# Substitutions in a minibinder against an EF-hand protein

The target was a eukaryotic EF-hand domain-containing protein, and the sequence used may represent a single domain of it.

Target sequence: IVADQLTKVQIAEFKEAFPLFDKDGNGTITTKELATVMWSLGQNPTEAELQDMINEVDADGIGTIDFPEFLLTMMARKMKDADSKEEIREALCVFDKEGNGYINAAELHHVMTNLGEKLTDEEVDEMIGEFVQMMTAK

The site was mostly helical. It included hydrophobic target residues such as L71, L72, M75, L92, F95, L108, M127 and F131, along with charged and polar ones. The binder was an 83-residue miniprotein that met this surface with two helices.

Starting binder sequence: NEEIEKIKERFRKRGRRWAKRFVKIFVRLDKERLEALEEGDEEEAEEYEEALEQLIFIYLILMSMYENHGANVLKEVEEEENQ

In silico complex, binder last:
């Protein structure tokens, strides 16, 4: 799937860039370094975009970002990119065969079962159960 | 406007909780990948790496669906207020 290949390239780029700024080797970078890391990845966020990203990952004001938080932030930004929106839309057809904006639970379970070799049953159940509730809530 | 802002905040909070669940799972899988490398089990480490990549792929899809769901709910609320 095209979206799967794009994700692999992005993950590899982020994995290579993050340690360059992890000066202490403790798995974190500072929020001050976020812009520099993004610039090294060919990104050019505005000041407002940077502040929004910092607010989402550093709500407690700790001033550091670990790699999973950085990855989620970069993935959220990538979702707003026009080329990525098209690729994500194509992948969504797998889960929303009726085109009504609701998830096909059977297809989601199939995908999560493939991950389930490395996820616990509890993790799978919690992820799917919470997501289904999120998608039915107003 | 006040009702709309409350709805946006609820969706924001739910999305953040969901993202934190992915962070917890990601951290566990990455820790197990590193442990496999330390033990010299390169095949097991590669399996975890593939699982991590698939986890991110699923996250992107599900969060895109969730954002669309939120937009639809807000549209419905705006239409009801205009009637």
């Amino acid at each position: 799937i095209v979206a799967d290949q794009l994700t692999k390239v992005q993950i590899a780029e982020f994995k290579e860039a993050f340690p360059l700024f992890d000066k202490d080797g403790n798995g974190t970078i500072t929020t001050k370094e976020l812009a520099t890391v993004m610039w090294s990845l060919g990104q050019n966020p505005t000041e407002a975009e940077l502040q929004d990203m910092i607010n989402e990952v550093d709500a407690d004001g700790i001033g550091t970002i670990d790699f999973p938080e950085f990855l989620l932030t970069m993935m959220a930004r990538k979702m707003k990119d026009a080329d990525s929106k098209e690729e994500i839309r194509e992948a969504l057809c797998v889960f929303d065969k009726e085109g009504n904006g609701y998830i096909n639970a059977a297809e989601l379970h199939h995908v999560m079962t493939n991950l389930g070799e490395k996820l616990t049953d509890e993790e799978v159940d919690e992820m799917i159960g919470e997501f289904v509730q999120m998608m039915t809530a107003k | 406007n006040e009702e709309i802002e409350k709805i946006k905040e609820r969706f924001r909070k739910r999305g953040r909780r969901w993202a934190k669940r992915f962070v917890k799972i990601f951290v566990r899988l990455d820790k197990e990948r590193l442990e496999a490398l330390e033990e010299g089990d390169e095949e097991e480490a590669e399996e975890y790496e593939e699982a991590l990549e698939q986890l991110i792929f699923i996250y992107l899809i599900l969060m895109s669906m969730y954002e669309n769901h939120g937009a639809n709910v807000l549209k419905e609320v705006e239409e009801e207020e205009n009637q």

All structures and binding effects described here were predicted by computation, and none was measured in a laboratory. Each candidate carried one binder substitution and was compared with the template, meaning the best design up to that point.

## 1. H69K

H69K left predicted affinity essentially unchanged and was not kept. On binder helix 2, H69 had rested against target M135 and hydrogen-bonded to the backbone of target M135 and A137. Lysine reproduced these contacts. Both side chains can donate hydrogen bonds to backbone carbonyls, which may explain why the histidine ring was dispensable.

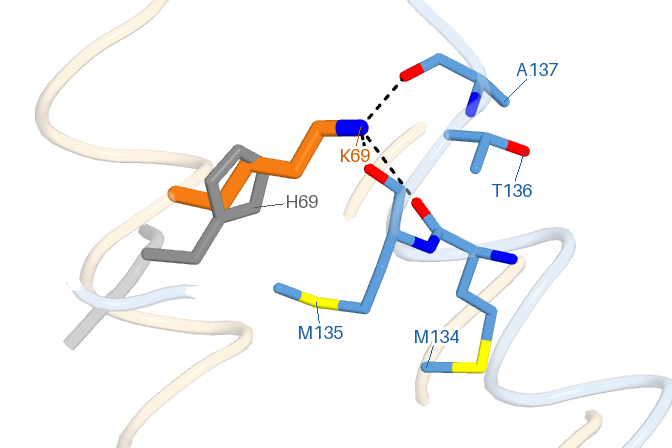
Binder H69K near target M134, M135, T136 and A137, with the old side chain in gray, the new one in orange and target residues in blue. Throughout, dashed lines are the polar contacts of just the one model drawn; some don't hold up in repeat predictions, and the text doesn't count them.

## 2. F22L

F22L was predicted to destabilize the complex severely, and the starting design remained the template. F22, on binder helix 1, had lain against target M127. The candidate could not be placed reliably on the target, so the contacts of its leucine were unknown. Aromatic rings pair well with methionine, and losing that pairing was a possible cause.

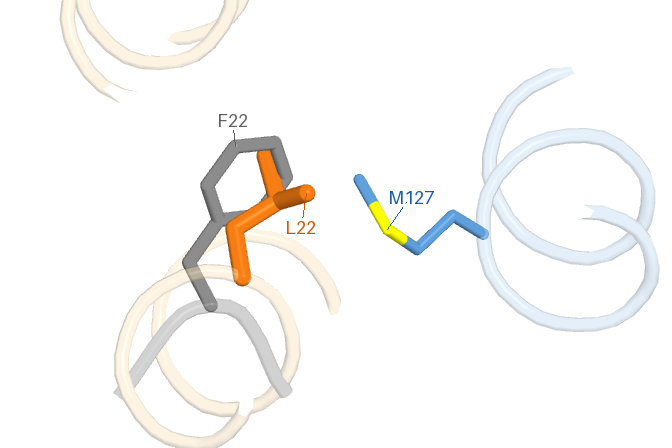
Binder F22L beside target M127, with the candidate superimposed on the template's pose.

## 3. M65L

M65L was computed to be about neutral, so the template kept its methionine. On binder helix 2, M65 had touched target L92, F95 and I103. The shorter leucine still reached target L92 and I103 but lost F95, while binder E53 came near the similarly charged target D4. The remaining hydrophobic packing was apparently sufficient.

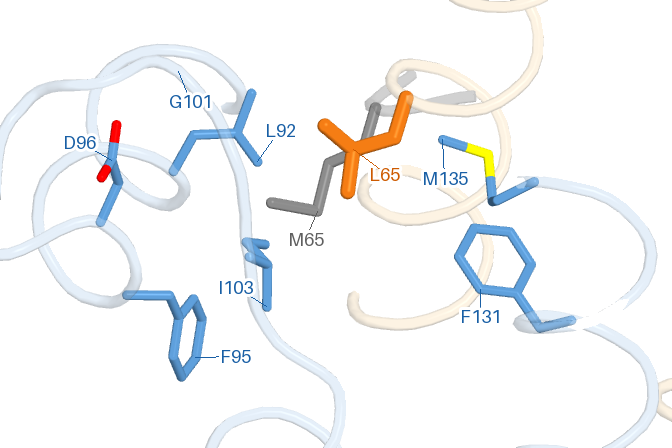
Binder M65L among target L92, F95, I103, F131 and M135.

## 4. V27L

Predicted affinity hardly moved with V27L, which was not carried forward. V27, on binder helix 1, had only grazed target P68, whereas the longer leucine settled against target F67 and P68. Binder E53 again approached target D4. That repulsion may have offset the added packing, or the packing may simply have been worth little.

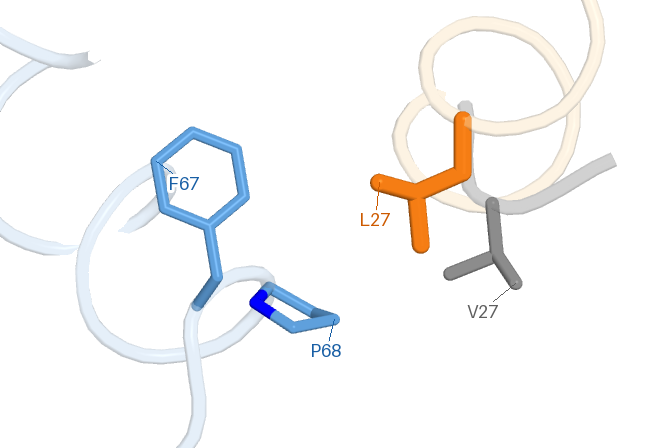
Binder V27L next to target F67 and P68.

## 5. A19R

A19R greatly increased predicted affinity, and this candidate became the template. A19, on binder helix 1, had made only marginal contact with target L72. Arginine lay against that leucine, formed salt bridges with target E56 and E69, and hydrogen-bonded to target T73 and the backbone of target E69.

The gain probably came from matching both parts of arginine to the site: its hydrocarbon stem covered a nonpolar residue while its positive tip reached acidic and polar groups far beyond alanine's range. Nearby, binder R16 gained packing with target E56 and A59, and binder V23 shifted from target L72 to E69. The improvement came despite binder I56 losing target T7 and binder M63 losing target M79.

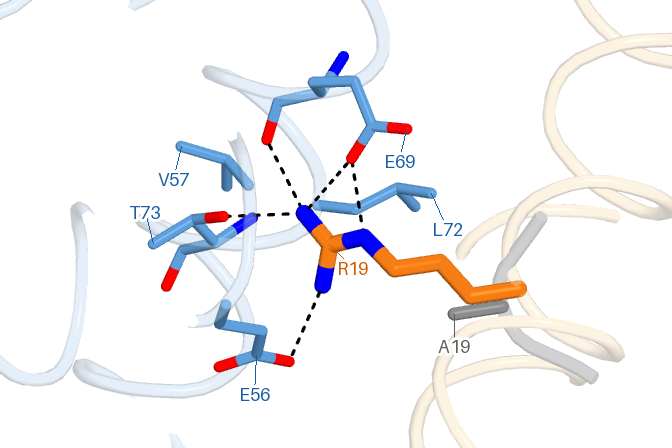
Binder A19R with target E56, V57, E69, L72 and T73.

## 6. I25R

I25R was computed to be unfavorable and was discarded. On binder helix 1, I25 had fitted against target E123 and M127. Arginine kept the methionine contact and exchanged target E123 for a salt bridge with target E126.

Binder R14, R21 and V27 gained packing, but binder F11 and R16 lost some, and binder R17 lost its salt bridge to target E130. Since binder R17 and R21 already served this acidic patch, another arginine may have competed for the same partners.

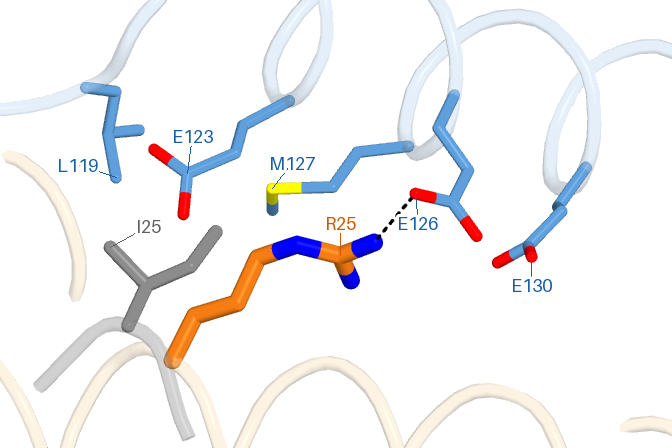
Binder I25R with target L119, E123, E126, M127 and E130.

## 7. E47K

E47K had no appreciable effect on the predicted stability of the complex, and the template stayed as it was. E47, on binder helix 2, had formed a salt bridge with target K118, which the new lysine scarcely contacted. Binder E44 took over the pairing, which probably cushioned the charge reversal.

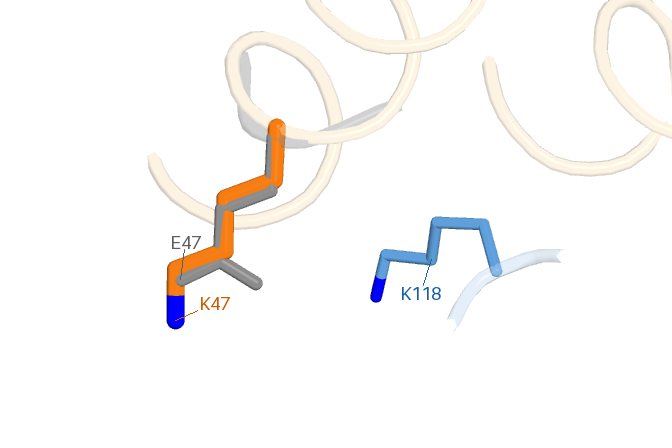
Binder E47K beside target K118.

## 8. Q54N

With Q54N, predicted affinity stayed about level, and glutamine was retained. Q54, on binder helix 2, had contacted target V2, A3 and L115 and hydrogen-bonded to the backbone of target A3. Asparagine, one methylene shorter, lost the packing on that alanine but preserved the hydrogen bond and still touched target V2 and L115.

Elsewhere, binder R19 moved a backbone hydrogen bond from target E69 to E56, and binder V73 and E76 lost contact with target K138, at no evident net cost.

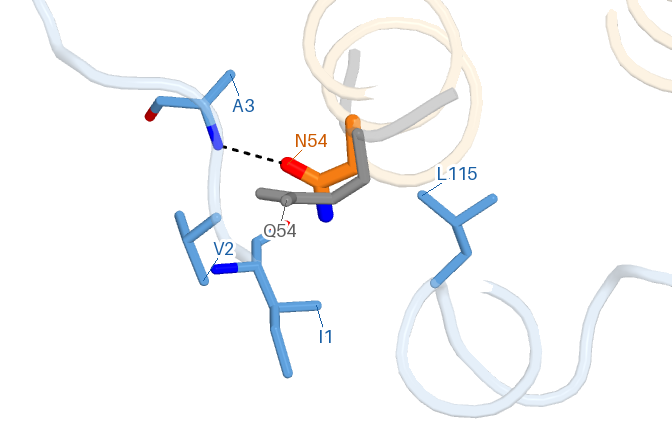
Binder Q54N near target I1, V2, A3 and L115.

## 9. F22L

F22L, now made on the template carrying A19R, decreased predicted affinity and was dropped. Leucine contacted target M127 just as phenylalanine had, while on the other helix binder Q54 lost its contacts with target V2 and A3. The local contacts alone did not explain the decrease. Together with candidate 2, however, it suggested that a broad aromatic face suited this methionine better than a smaller, branched side chain did.

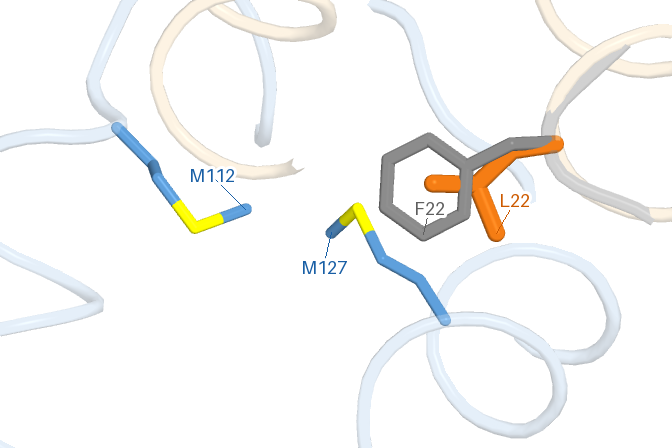
Binder F22L with target M112 and M127.

## 10. E67P

E67P was computed to be strongly unfavorable and was not adopted. E67, on binder helix 2, had only brushed target K80, and proline made no consistent target contact. Other contacts shifted: binder R19 moved its backbone hydrogen bond from target E69 to E56, and binder R21 and Q54 lost some packing.

So little direct contact was at stake that the likelier cause lay in the backbone. Proline lacks the amide hydrogen needed for helical hydrogen bonding and may have distorted a helix that carried much of the interface.

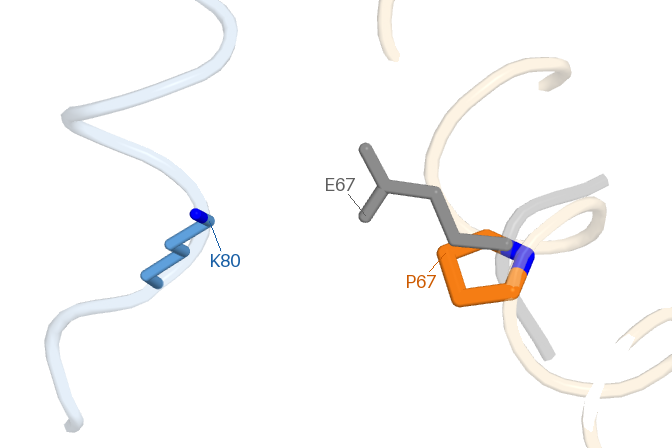
Binder E67P near target K80.

## 11. E53K

Predicted affinity decreased with E53K, leaving the template unchanged. On binder helix 2, E53 had lain against target K8 and I11, whereas lysine made only a glancing contact with target T7. Binder E49 also lost its salt bridge to target K15, and binder Q54 lost target V2 and A3. A positive charge was probably a poor match for this lysine-bearing target helix.

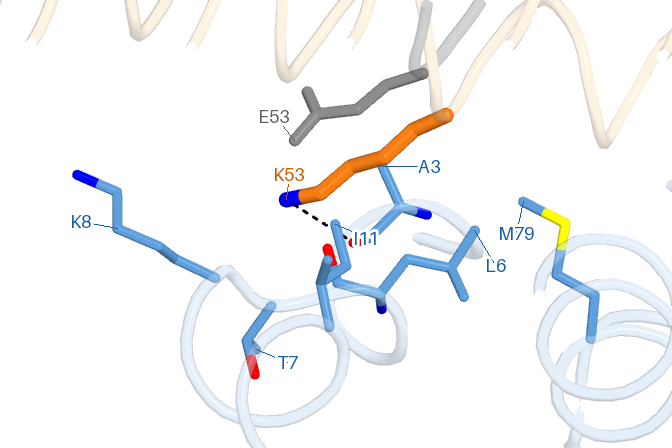
Binder E53K with target A3, L6, T7, K8, I11 and M79.

## 12. I56M

I56M was predicted to destabilize the complex sharply and was set aside. I56, on binder helix 2, had spanned target I11 and L71. Methionine kept target L71 and reached L72 and M75, but gave up I11. Binder V27 gained target P68, while binder Q54 again lost target V2 and A3.

The new hydrophobic contacts did not compensate. Compact, branched isoleucine may have supported the target's N-terminal segment better than flexible methionine, although the contacts did not fully account for so large a loss.

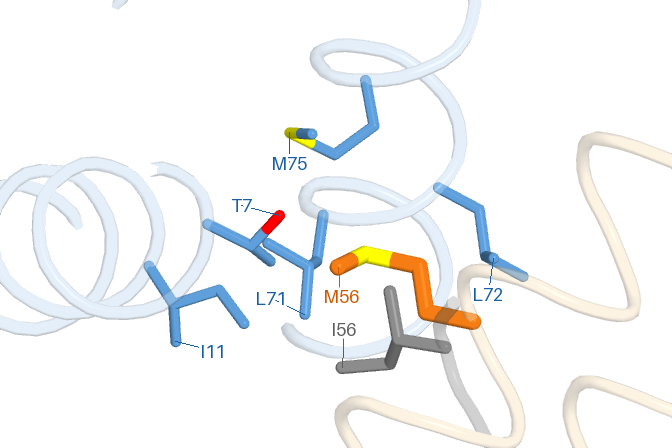
Binder I56M among target T7, I11, L71, L72 and M75.

## 13. F26Y

F26Y was computed to be favorable and joined A19R in the template. On binder helix 1, both the old and the new ring sat against target P68 and L71. Elsewhere, binder E76 lost its salt bridge to target K138.

These contacts did not explain the improvement. Tyrosine preserved the aromatic packing, and its hydroxyl may have suited a partly exposed position, but no new hydrogen bond to the target appeared.

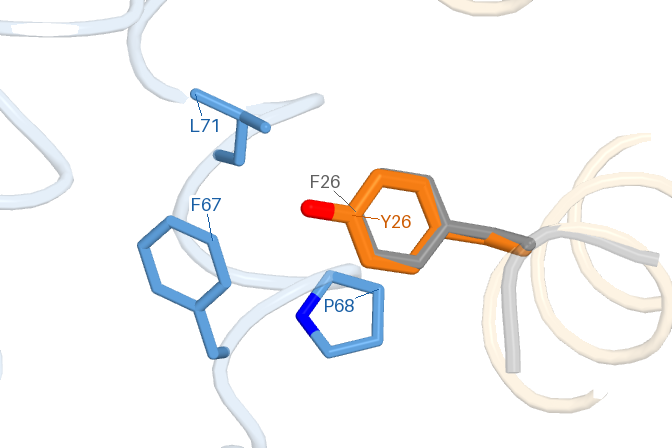
Binder F26Y beside target F67, P68 and L71.

## 14. L62M

L62M made little difference to predicted affinity and was not retained. Like the leucine it replaced on binder helix 2, methionine contacted target L108 and F131, and binder M65 also picked up target F131. This patch seemed to accept either of two similarly sized hydrophobic side chains.

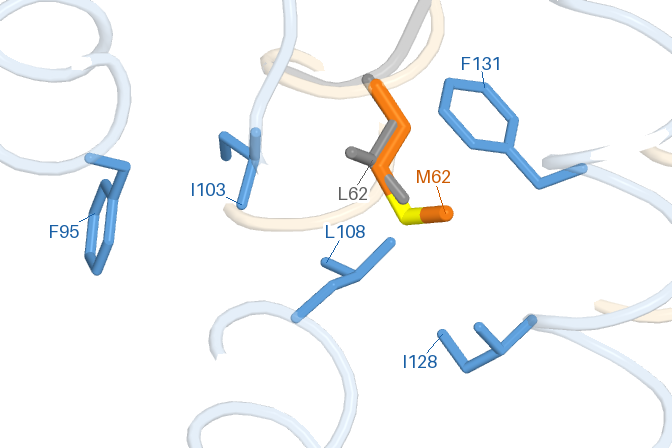
Binder L62M among target F95, I103, L108, I128 and F131.

## 15. I25R

On the A19R/F26Y template, I25R caused a large decrease in predicted affinity and was rejected. Arginine again kept target M127 and lost E123, this time forming salt bridges with target E126 and E130. Binder R14 and M65 gained packing, but binder W18 lost both its packing and its backbone hydrogen bond with target M127, and binder F11 lost target K138.

On both templates, arginine here made new ion pairs while neighboring binder residues lost contacts. The disturbance of binder W18 may explain the heavier penalty in this candidate.

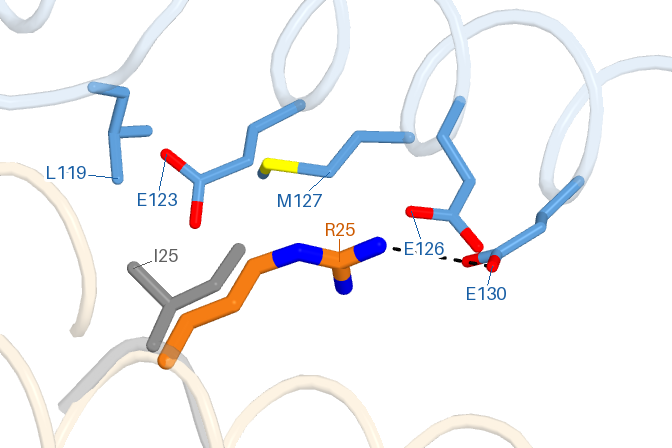
Binder I25R near target L119, E123, E126, M127 and E130.

## 16. Q54N

Q54N was predicted to destabilize the complex when made on the A19R/F26Y template, so glutamine stayed. Binder Q54 had bridged target V2 and L115. Asparagine kept the valine contact and hydrogen-bonded to the backbone of target A3, but no longer reached target L115. Binder R19 moved its backbone bond from target E69 to E56 and lost target T73, and binder E50 lost its salt bridge to target K8.

The contacts with target L115 and T73 had survived in candidate 8, which may be why the same substitution was tolerated there.

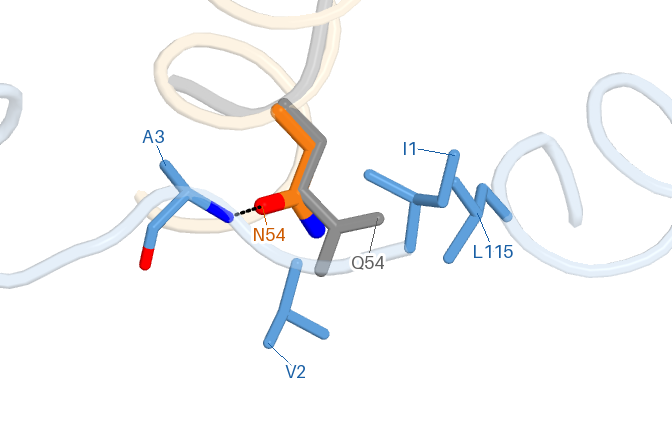
Binder Q54N with target I1, V2, A3 and L115.

## 17. V23A

V23A decreased predicted affinity and was not kept. V23, on binder helix 1, had rested against target P68 and E69, whereas alanine touched target P68 and L72. One helical turn away, binder R19 lost its salt bridge and backbone hydrogen bond with target E69, as well as its bond to target T73.

Binder R16 gained salt bridges with target D58 and E69 and a backbone bond with target V57, but these did not make up the difference. Valine's bulk may have helped keep target E69 aligned with binder R19.

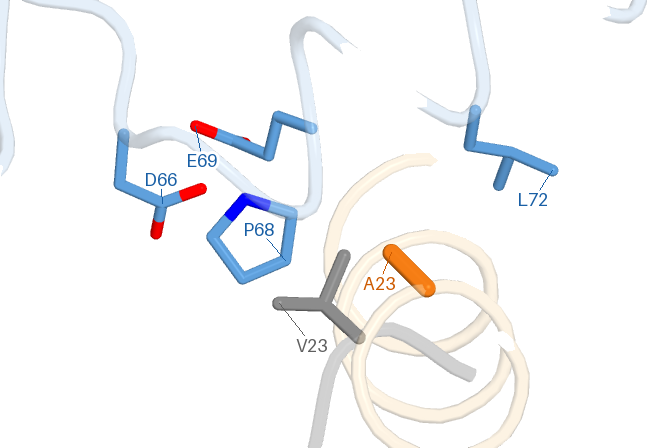
Binder V23A near target D66, P68, E69 and L72.

## The final design and what the target favored

The best design was A19R/F26Y, with a predicted affinity far above that of the starting binder and a confidently modelled interface.

Final binder sequence: NEEIEKIKERFRKRGRRWRKRFVKIYVRLDKERLEALEEGDEEEAEEYEEALEQLIFIYLILMSMYENHGANVLKEVEEEENQ

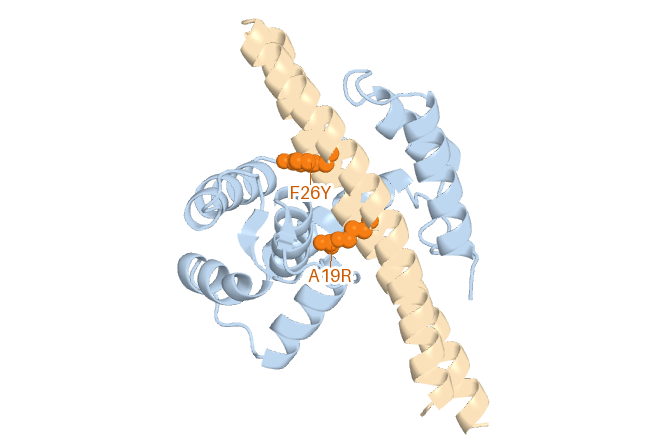
The whole final complex, with the target in pale blue, the binder in pale orange and the A19R/F26Y side chains as orange spheres.

On binder helix 1, the predictions favored arginine at position 19, reaching across target L72 to E69 and T73, with valine rather than alanine at position 23 beside it. They preferred tyrosine to phenylalanine at binder position 26, against target P68 and L71. Around target M127, they favored keeping aromatic binder F22 and hydrophobic I25 alongside W18, while binder R17 and R21 paired with the nearby acids.

On binder helix 2, they favored isoleucine at position 56 against target I11 and L71, glutamate at 53 beside target K8, and glutamine at 54 to span target V2 and L115. Binder F57, I58, L60 and I61 supplied further hydrophobic packing but were not varied. Binder L62 and M65 tolerated similar hydrophobic side chains, and E47 and H69 tolerated lysine.

The predictions argued against proline at binder position 67 within helix 2, positive charge at 25 or 53, smaller side chains at 22 or 23, and methionine at 56. New salt bridges or extra packing did not by themselves raise predicted affinity, particularly when established contacts were lost in exchange.